The target is a Micromonospora protein annotated as RutF, an NADH-FMN oxidoreductase of the flavin reductase (DIM6/NTAB) family. The sequence used here may be just one domain of it.

Target sequence: MDEDDLSVPHRPDTGWLCADCARPWPCPIFRGRLRILYHRESDKLVTFMEHFRERAAEELTDLSPAEIEARFLGWISDPPPRRRLRSI

The binder is a 123-residue nanobody, numbered sequentially along its chain rather than by an antibody scheme.

Starting design: QVQLQESGGGLVQAGGSLRLSCAASERIFSFMDVGWFRQAPGREREFLAQINGGGTRIYYAESVKDRTTISRDNAKNTVYLEMNNLNADDTGIYFCAASFFFRIGRSDRYDYWGQGTQVTVSS

This is the structural model for those sequences.
């Protein structure tokens, strides 16, 4: 199953890993899909991810609140991964 | 924030049919599993059916599978429940719920819930 295939949902498993790629959820692929879906609507993306941050804080008790916030919300303000475009 | 709204409830004659709709406020809904539940007075909430985001994986509670159909139209951001041959035991409040979690029929695993729509089956 191709990780970039839109039929692959990249949803969290019960341990909050991506069920398809095993990376911490939200995985890089799902983050990219969310940025596209919520283009120009970052306040709605924050609201959507806050729901999961709250649930994860209850279930991932070995992570600090700061670690949970960074994982679920901190990536939203970061620029998306992209091809190298720099010139010298 | 995904908001869900059920519609299509009301009074139905015994032997009749219902068609309920669950409309969502956000396009992310098309990636979610959506389930239908019902609750009769004095009883626990009962799972009826679930459909995945792509519409390719459908599950029915055994008690209703012979007269129930779940479907979705992602272009309309809506999931449907049709149930035929209704009887008095089908009276109750019908809820839709949506989740990313990979669970079937577990109400504690749904992230978003509608307010419910009343269905009353008269004799």
């Amino acid at each position: 199953m191709d990780e970039d295939d839109l039929s692959v949902p990249h949803r969290p498993d019960t341990g909050w890993l991506c069920a398809d790629c095993a990376r911490p959820w939200p995985c890089p692929i799902f983050r990219g899909r969310l940025r596209i879906l919520y283009h120009r609507e970052s306040d709605k993306l924050v609201t959507f991810m806050e729901h999961f941050r709250e649930r994860a804080a209850e279930e991932l008790t070995d992570l600090s609140p700061a670690e949970i916030e960074a994982r679920f919300l901190g990536w939203i303000s970061d620029p998306p991964p992209r091809r190298r475009l720099r010139s010298i | 924030q995904v908001q869900l709204q059920e519609s299509g409830g009301g009074l139905v004659q015994a032997g009749g049919s219902l068609r309920l709709s669950c409309a969502a406020s956000e396009r992310i809904f098309s990636f979610m599993d959506v389930g239908w539940f019902r609750q009769a007075p004095g009883r626990e909430r009962e799972f009826l059916a679930q459909i995945n985001g792509g519409g390719t994986r459908i599950y029915y509670a055994e008690s209703v599978k012979d007269r129930t159909t779940i479907s979705r139209d992602n272009a309309k951001n809506t999931v449907y429940l049709e149930m035929n041959n209704l009887n008095a035991d089908d009276t109750g409040i019908y809820f839709c719920a949506a989740s990313f979690f990979f669970r079937i029929g577990r109400s504690d695993r749904y992230d978003y819930w509608g307010q419910g729509t009343q269905v009353t089956v008269s004799s």

The site has a helical part, with hydrophobic F30, L34, L37, Y38, F48 and F52 and polar H51, R55 and E59, and a loop part that includes R11, P12, D13, W16, A19 and W25. The nanobody meets it mainly through two of its binding loops, CDR1 and CDR3. All structures and binding effects described here are computed predictions, not measurements. Each round mutates the parent, the best design so far, and is judged against it. Mutations are always in the binder.

Round 1 is R109L+Y112A, both in CDR3. R109 sits near the target's R55, a like charge, and Y112 packs against the target's H51. Versus the parent, the pair is predicted to bind worse. It has no reliable placement on the target, so its contacts cannot be read. Losing the tyrosine ring may outweigh any relief of repulsion, but the two effects cannot be separated.

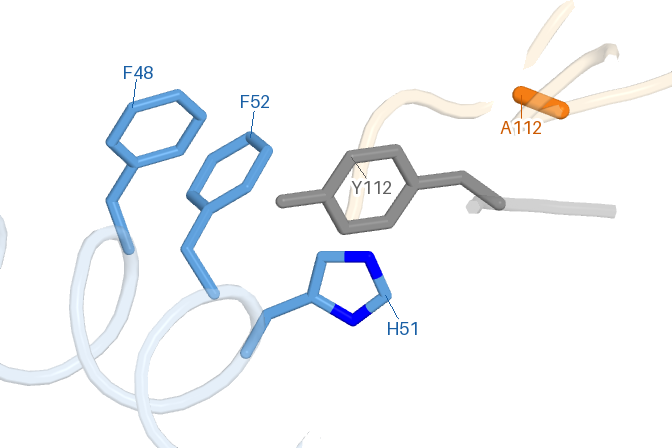
Y112A is shown with target F48, H51 and F52, with the old side chain gray, the new one orange and target residues blue. Each close-up shows one of several predicted models, with close polar atoms joined by dashes; the description keeps to bonds found in a majority of the models.

Round 2 tries D33W in CDR1, where the aspartate forms a salt bridge with the target's R11. For this variant, binding probably deteriorates. No dependable complex emerges. Tryptophan removes the negative charge and adds considerable bulk, and either could disturb the fit against R11.

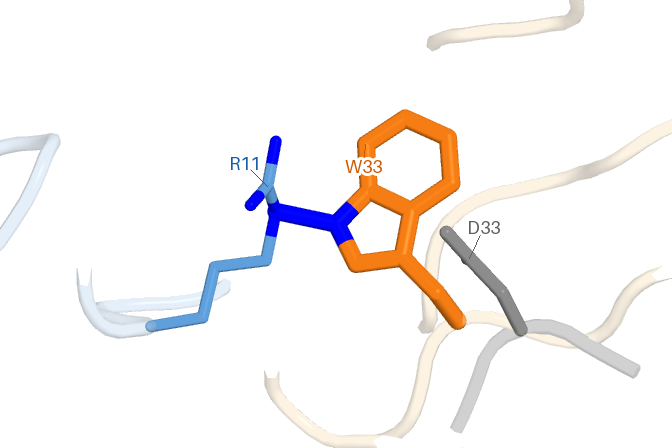
D33W is shown with target R11.

Round 3 combines R27Y+Y112H. R27, in CDR1, only grazes the target's L37, while Y112 rests on H51. The expected effect on affinity is detrimental, and the binding geometry is uncertain. A smaller, more polar ring may cover H51 less well, though R27Y could also be responsible.

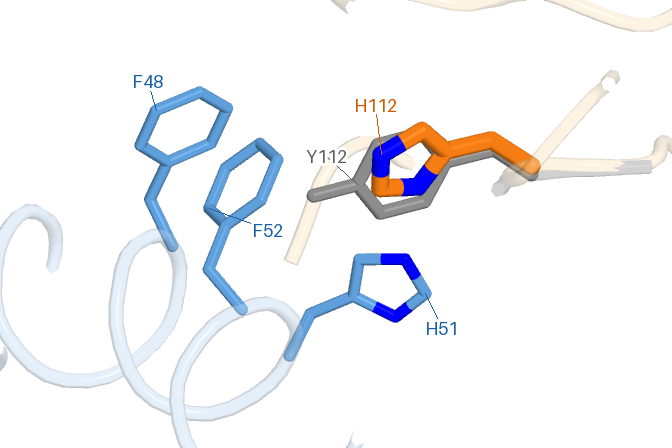
Y112H is shown with target F48, H51 and F52.

Round 4 makes E26L+F101L. E26, in CDR1, brushes the target's Y38 and K44, whereas F101, in CDR3, lies against P12, W16, F52 and R55. Against the parent, the pair likely loses on binding. It does not settle convincingly on the target. F101 is the stronger suspect because its ring spans both parts of the site, but this round does not isolate it.

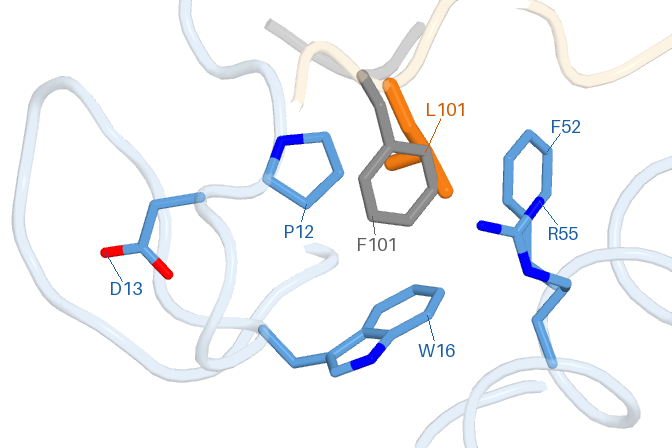
F101L is shown with target P12, D13, W16, F52 and R55.

Round 5 is D33G+D108E. D33 pairs with the target's R11, and D108, in CDR3, has no lasting target contact. The predicted binding outcome is a loss, with no trustworthy structure to inspect. Glycine deletes the salt-bridging group without adding bulk, so the charge itself may matter, provided D108E is harmless.

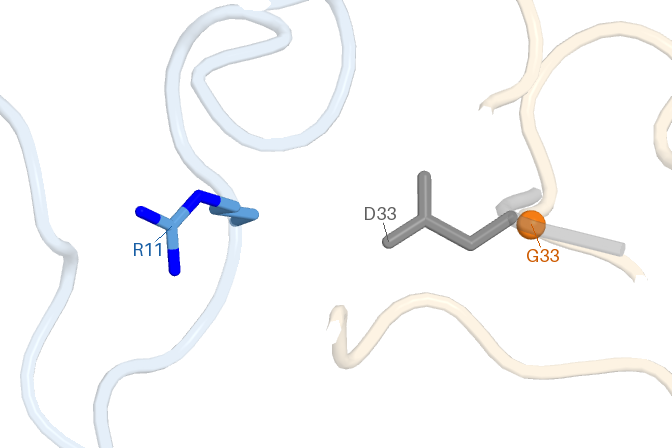
D33G is shown with target R11.

Round 6 changes CDR1 with I28K+F31Y. Both original residues touch the target's L37, and I28 also reaches F48. The variant is predicted to bind worse than the parent, and where it would sit is unclear. An added charge and a hydroxyl plausibly suit this greasy patch poorly, since burying polar groups costs them their contact with water.

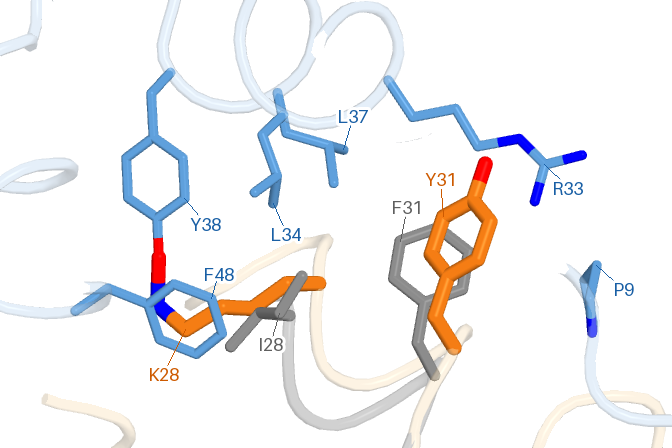
I28K+F31Y is shown with target P9, R33, L34, L37, Y38 and F48.

Round 7 tests D33E+D111Y. D33 is the partner of the target's R11. D111, in CDR3, packs and hydrogen-bonds with H51 and forms a salt bridge with R55. Binding probably deteriorates, and no credible arrangement is found. Glutamate keeps the charge at 33 but lengthens its reach, while tyrosine removes the charge at 111, so either pairing could be at fault.

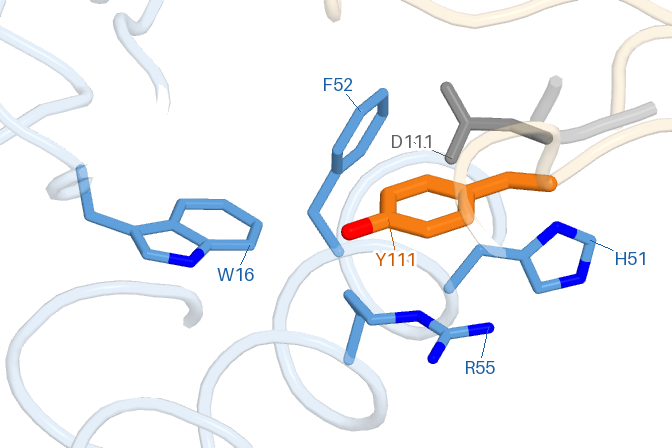
D111Y is shown with target W16, H51, F52 and R55.

Round 8 puts D33Q+D111T at the same two aspartates, which face the target's R11 and R55. The effect on affinity is expected to be detrimental. The position of the nanobody remains unresolved. Both replacements can form hydrogen bonds, but neither offers an arginine an opposite charge, which may explain the result.

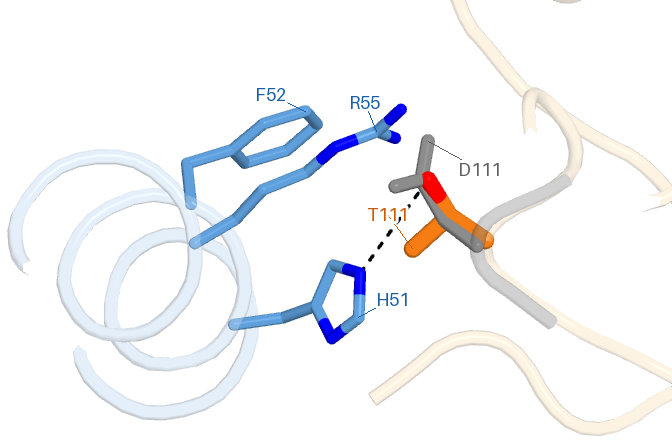
D111T is shown with target H51, F52 and R55.

Round 9 is F100D in CDR3. F100 packs against the target's R11, F30, F48 and F52, and makes a backbone hydrogen bond to R11. Against the parent, F100D likely loses on binding. It yields no convincing complex. Although R11 is nearby, the position is largely surrounded by aromatic rings, probably a poor home for a carboxylate.

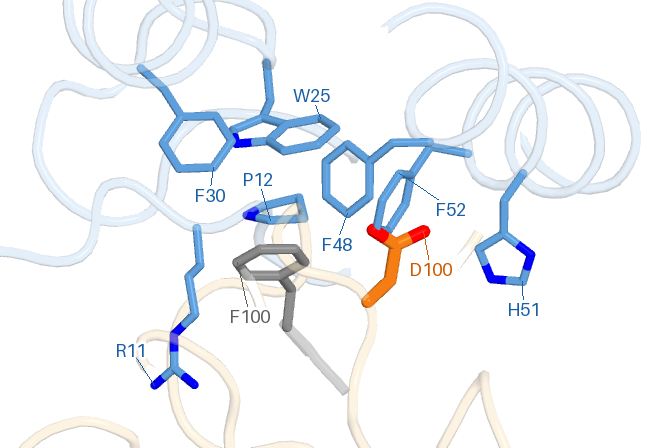
F100D, laid onto the parent's pose, is shown with target R11, P12, W25, F30, F48, H51 and F52.

Round 10 makes Y112N, changing the ring that lies on the target's H51. The computed binding outcome is a loss, and the docking is unreliable. With no second mutation involved, this suggests that a short polar side chain cannot replace tyrosine's broad contact surface.

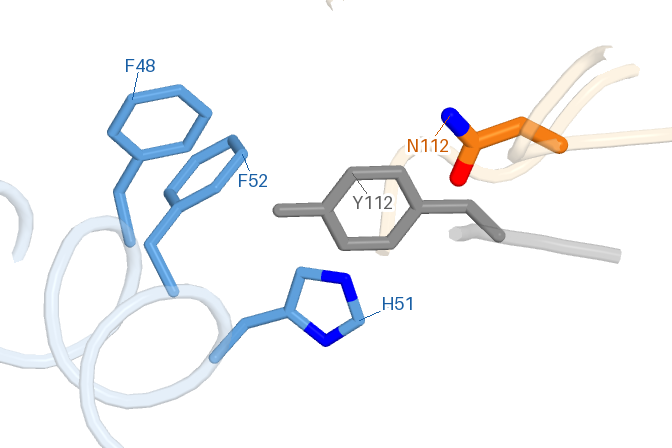
Y112N is shown with target F48, H51 and F52.

Round 11 tries I28R+F31E, at the CDR1 residues that together cover the target's L37 and F48. Versus the parent, it is predicted to bind worse. No well-defined fit is obtained. As in round 6, putting polar groups against a hydrophobic surface is the likely problem, though neither position is tested alone.

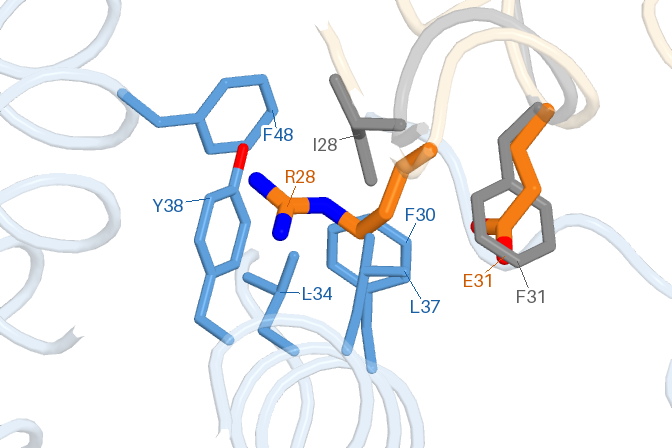
I28R+F31E, laid onto the parent's pose, is shown with target F30, L34, L37, Y38 and F48.

Round 12 is D111G, at the aspartate that engages the target's H51 and R55. For this variant, binding probably deteriorates. The model cannot place it securely. This single mutation supports a role for the aspartate, consistent with rounds 7 and 8, although glycine may also loosen the loop.

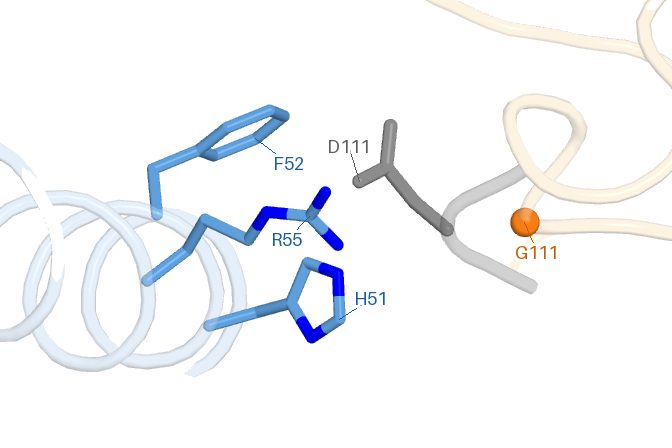
D111G is shown with target H51, F52 and R55.

Round 13 makes F102V in CDR3, where the phenylalanine packs only against the target's R11. The expected effect on affinity is strongly beneficial, and this variant becomes the parent. V102 keeps the R11 contact, adds A19, and forms a backbone-to-backbone hydrogen bond with P12. The smaller side chain probably lets CDR3 lie closer to the target loop.

Other contacts adjust too. Binder S99 gains a backbone hydrogen bond to R11, E26 reaches F48, F31 reaches F30, and R109 moves away from R55. Meanwhile, binder I28 leaves L37 and F100 leaves F48.

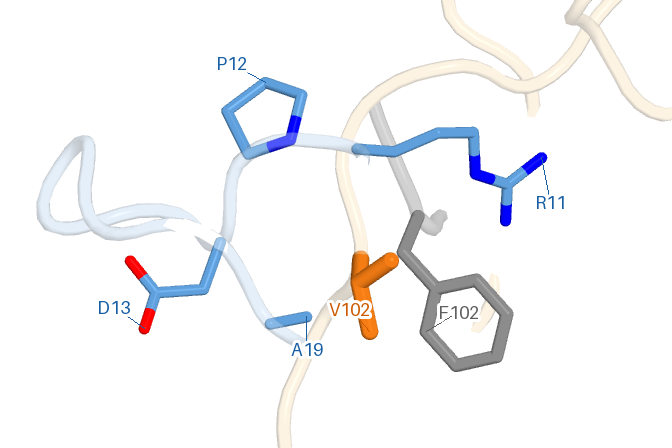
F102V is shown with target R11, P12, D13 and A19.

Round 14 tests F100V+Y112W. In the new parent, F100 packs against the target's R11, P12, W25, F30 and F52, and Y112 hydrogen-bonds to H51. The pair likely loses on binding. The nanobody shifts, and V100 keeps its backbone bond to R11 but packs only on P12 and F52. W112 spreads across F48, H51 and F52 without the hydrogen bond, and binder S99 loses its bond to R11. Valine may be too short for the pocket, or tryptophan may force the shift.

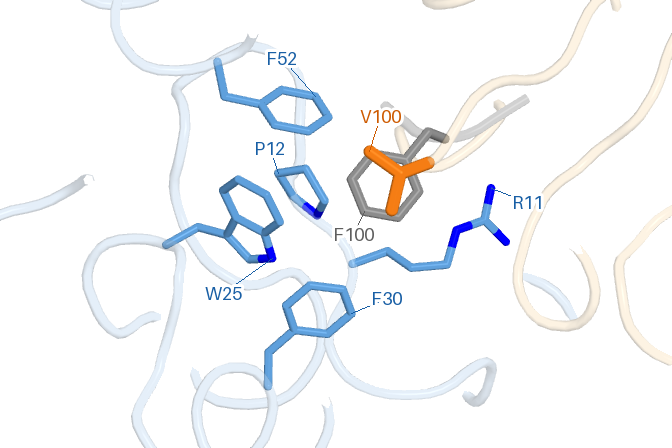
F100V is shown with target R11, P12, W25, F30 and F52.

Round 15 tries F101L alone, at the ring touching the target's P12, W16, F52 and R55. The predicted binding outcome is a loss. L101 retains P12 and W16 but no longer reaches F52 or R55, and the bond from binder S99 to R11 disappears. Leucine seems too small to bridge loop and helix, which also fits round 4.

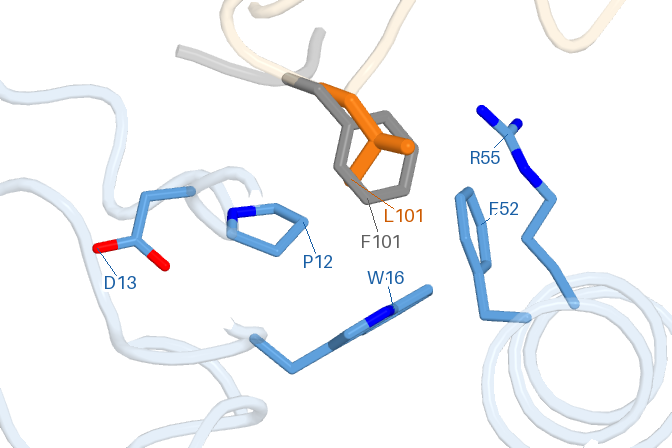
F101L is shown with target P12, D13, W16, F52 and R55.

Round 16 is F31G. F31 now lies against the target's F30, R33 and L37. Versus the parent, F31G is predicted to bind worse. The binder repositions, G31 merely skims V8 and R11, and binder I28 trades F30 for L37. The ring probably helps seat CDR1 on the helical surface.

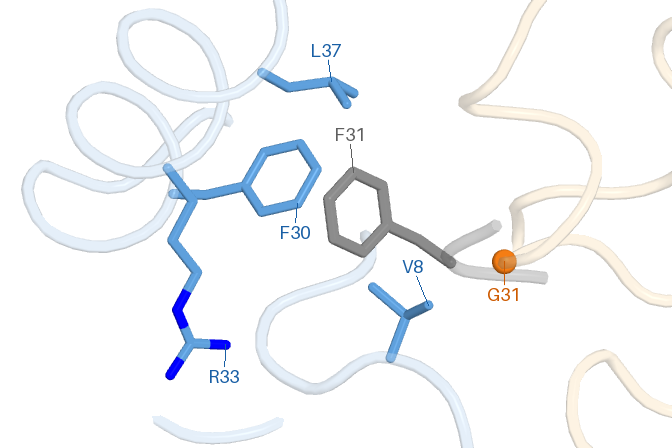
F31G is shown with target V8, F30, R33 and L37.

Round 17 combines G54L+F100L. G54, in CDR2, makes no consistent target contact, while F100 sits among R11, P12, W25, F30 and F52. For this variant, binding probably improves, and both mutations are carried forward. L100 keeps all those contacts and the backbone bond to R11, while L54 lightly touches the target's S7. Binder F101 and V102 gain contact with D13, I28 moves from F30 to L37, E26 leaves F48, and R103 is no longer near the like-charged R55. Leucine appears to fill the pocket where valine fell short, but neither mutation can be credited alone.

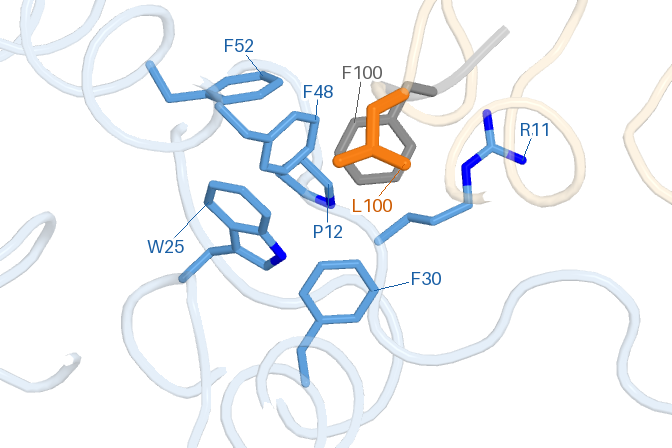
F100L is shown with target R11, P12, W25, F30, F48 and F52.

Round 18 makes R109L by itself. In this parent, R109 is again near the target's R55, but packs against it and forms a salt bridge with E59. The expected effect on affinity is detrimental. L109 has no persistent target contact, and binder V102 loses D13, although F31 picks up L6 and M32 picks up F48. The arginine's packing and salt bridge apparently outweigh the repulsion, so judge a charge by all its neighbors.

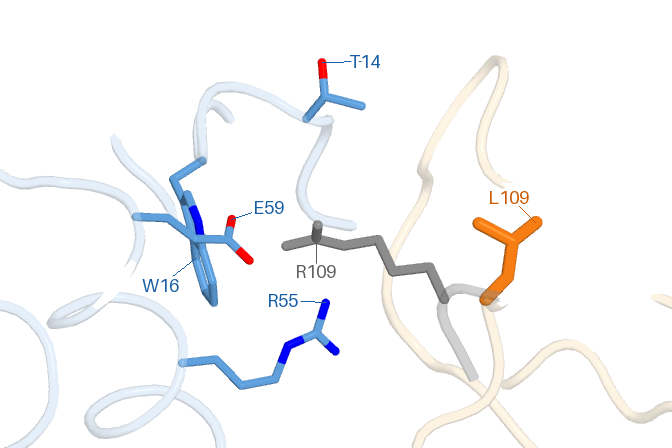
R109L is shown with target T14, W16, R55 and E59.

The best design overall is G54L+F100L+F102V. It is predicted to bind far better than the start, with moderate confidence in the modelled interface.

Final design: QVQLQESGGGLVQAGGSLRLSCAASERIFSFMDVGWFRQAPGREREFLAQINGLGTRIYYAESVKDRTTISRDNAKNTVYLEMNNLNADDTGIYFCAASLFVRIGRSDRYDYWGQGTQVTVSS

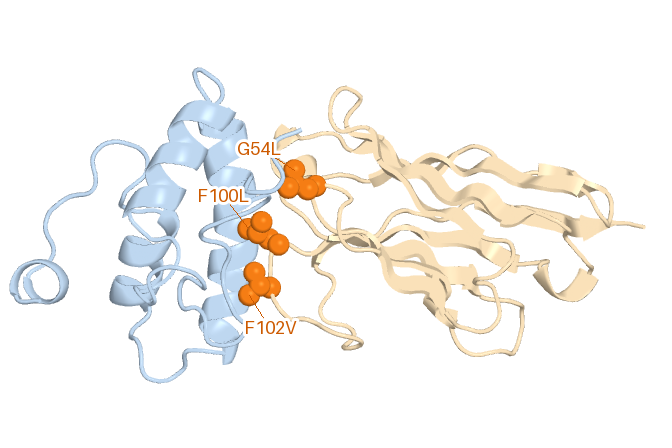
The whole final complex is shown with the target pale blue, the binder pale orange and side chains that differ from the start as orange spheres.

The predictions favor a binder whose CDR3 lies close along the target's R11, P12 and D13, making backbone hydrogen bonds. Position 100 suits a hydrophobic side chain long enough to reach W25, F30 and F52, such as leucine or phenylalanine. Position 101 favors a ring spanning W16 and F52, and 102 favors compact valine, the clearest single predicted gain. In CDR1, hydrophobic I28 and F31 suit the target's F30, L37 and F48, although I28 is only tested in pairs. The contribution of L54 remains uncertain.

Around this core, the models favor keeping binder D33 opposite R11, D111 opposite R55, R109 within reach of E59, and Y112 on H51. They argue against putting charges on the hydrophobic patches, removing those salt bridges, shrinking the rings at 31, 101 or 112, and keeping a bulky phenylalanine at 102.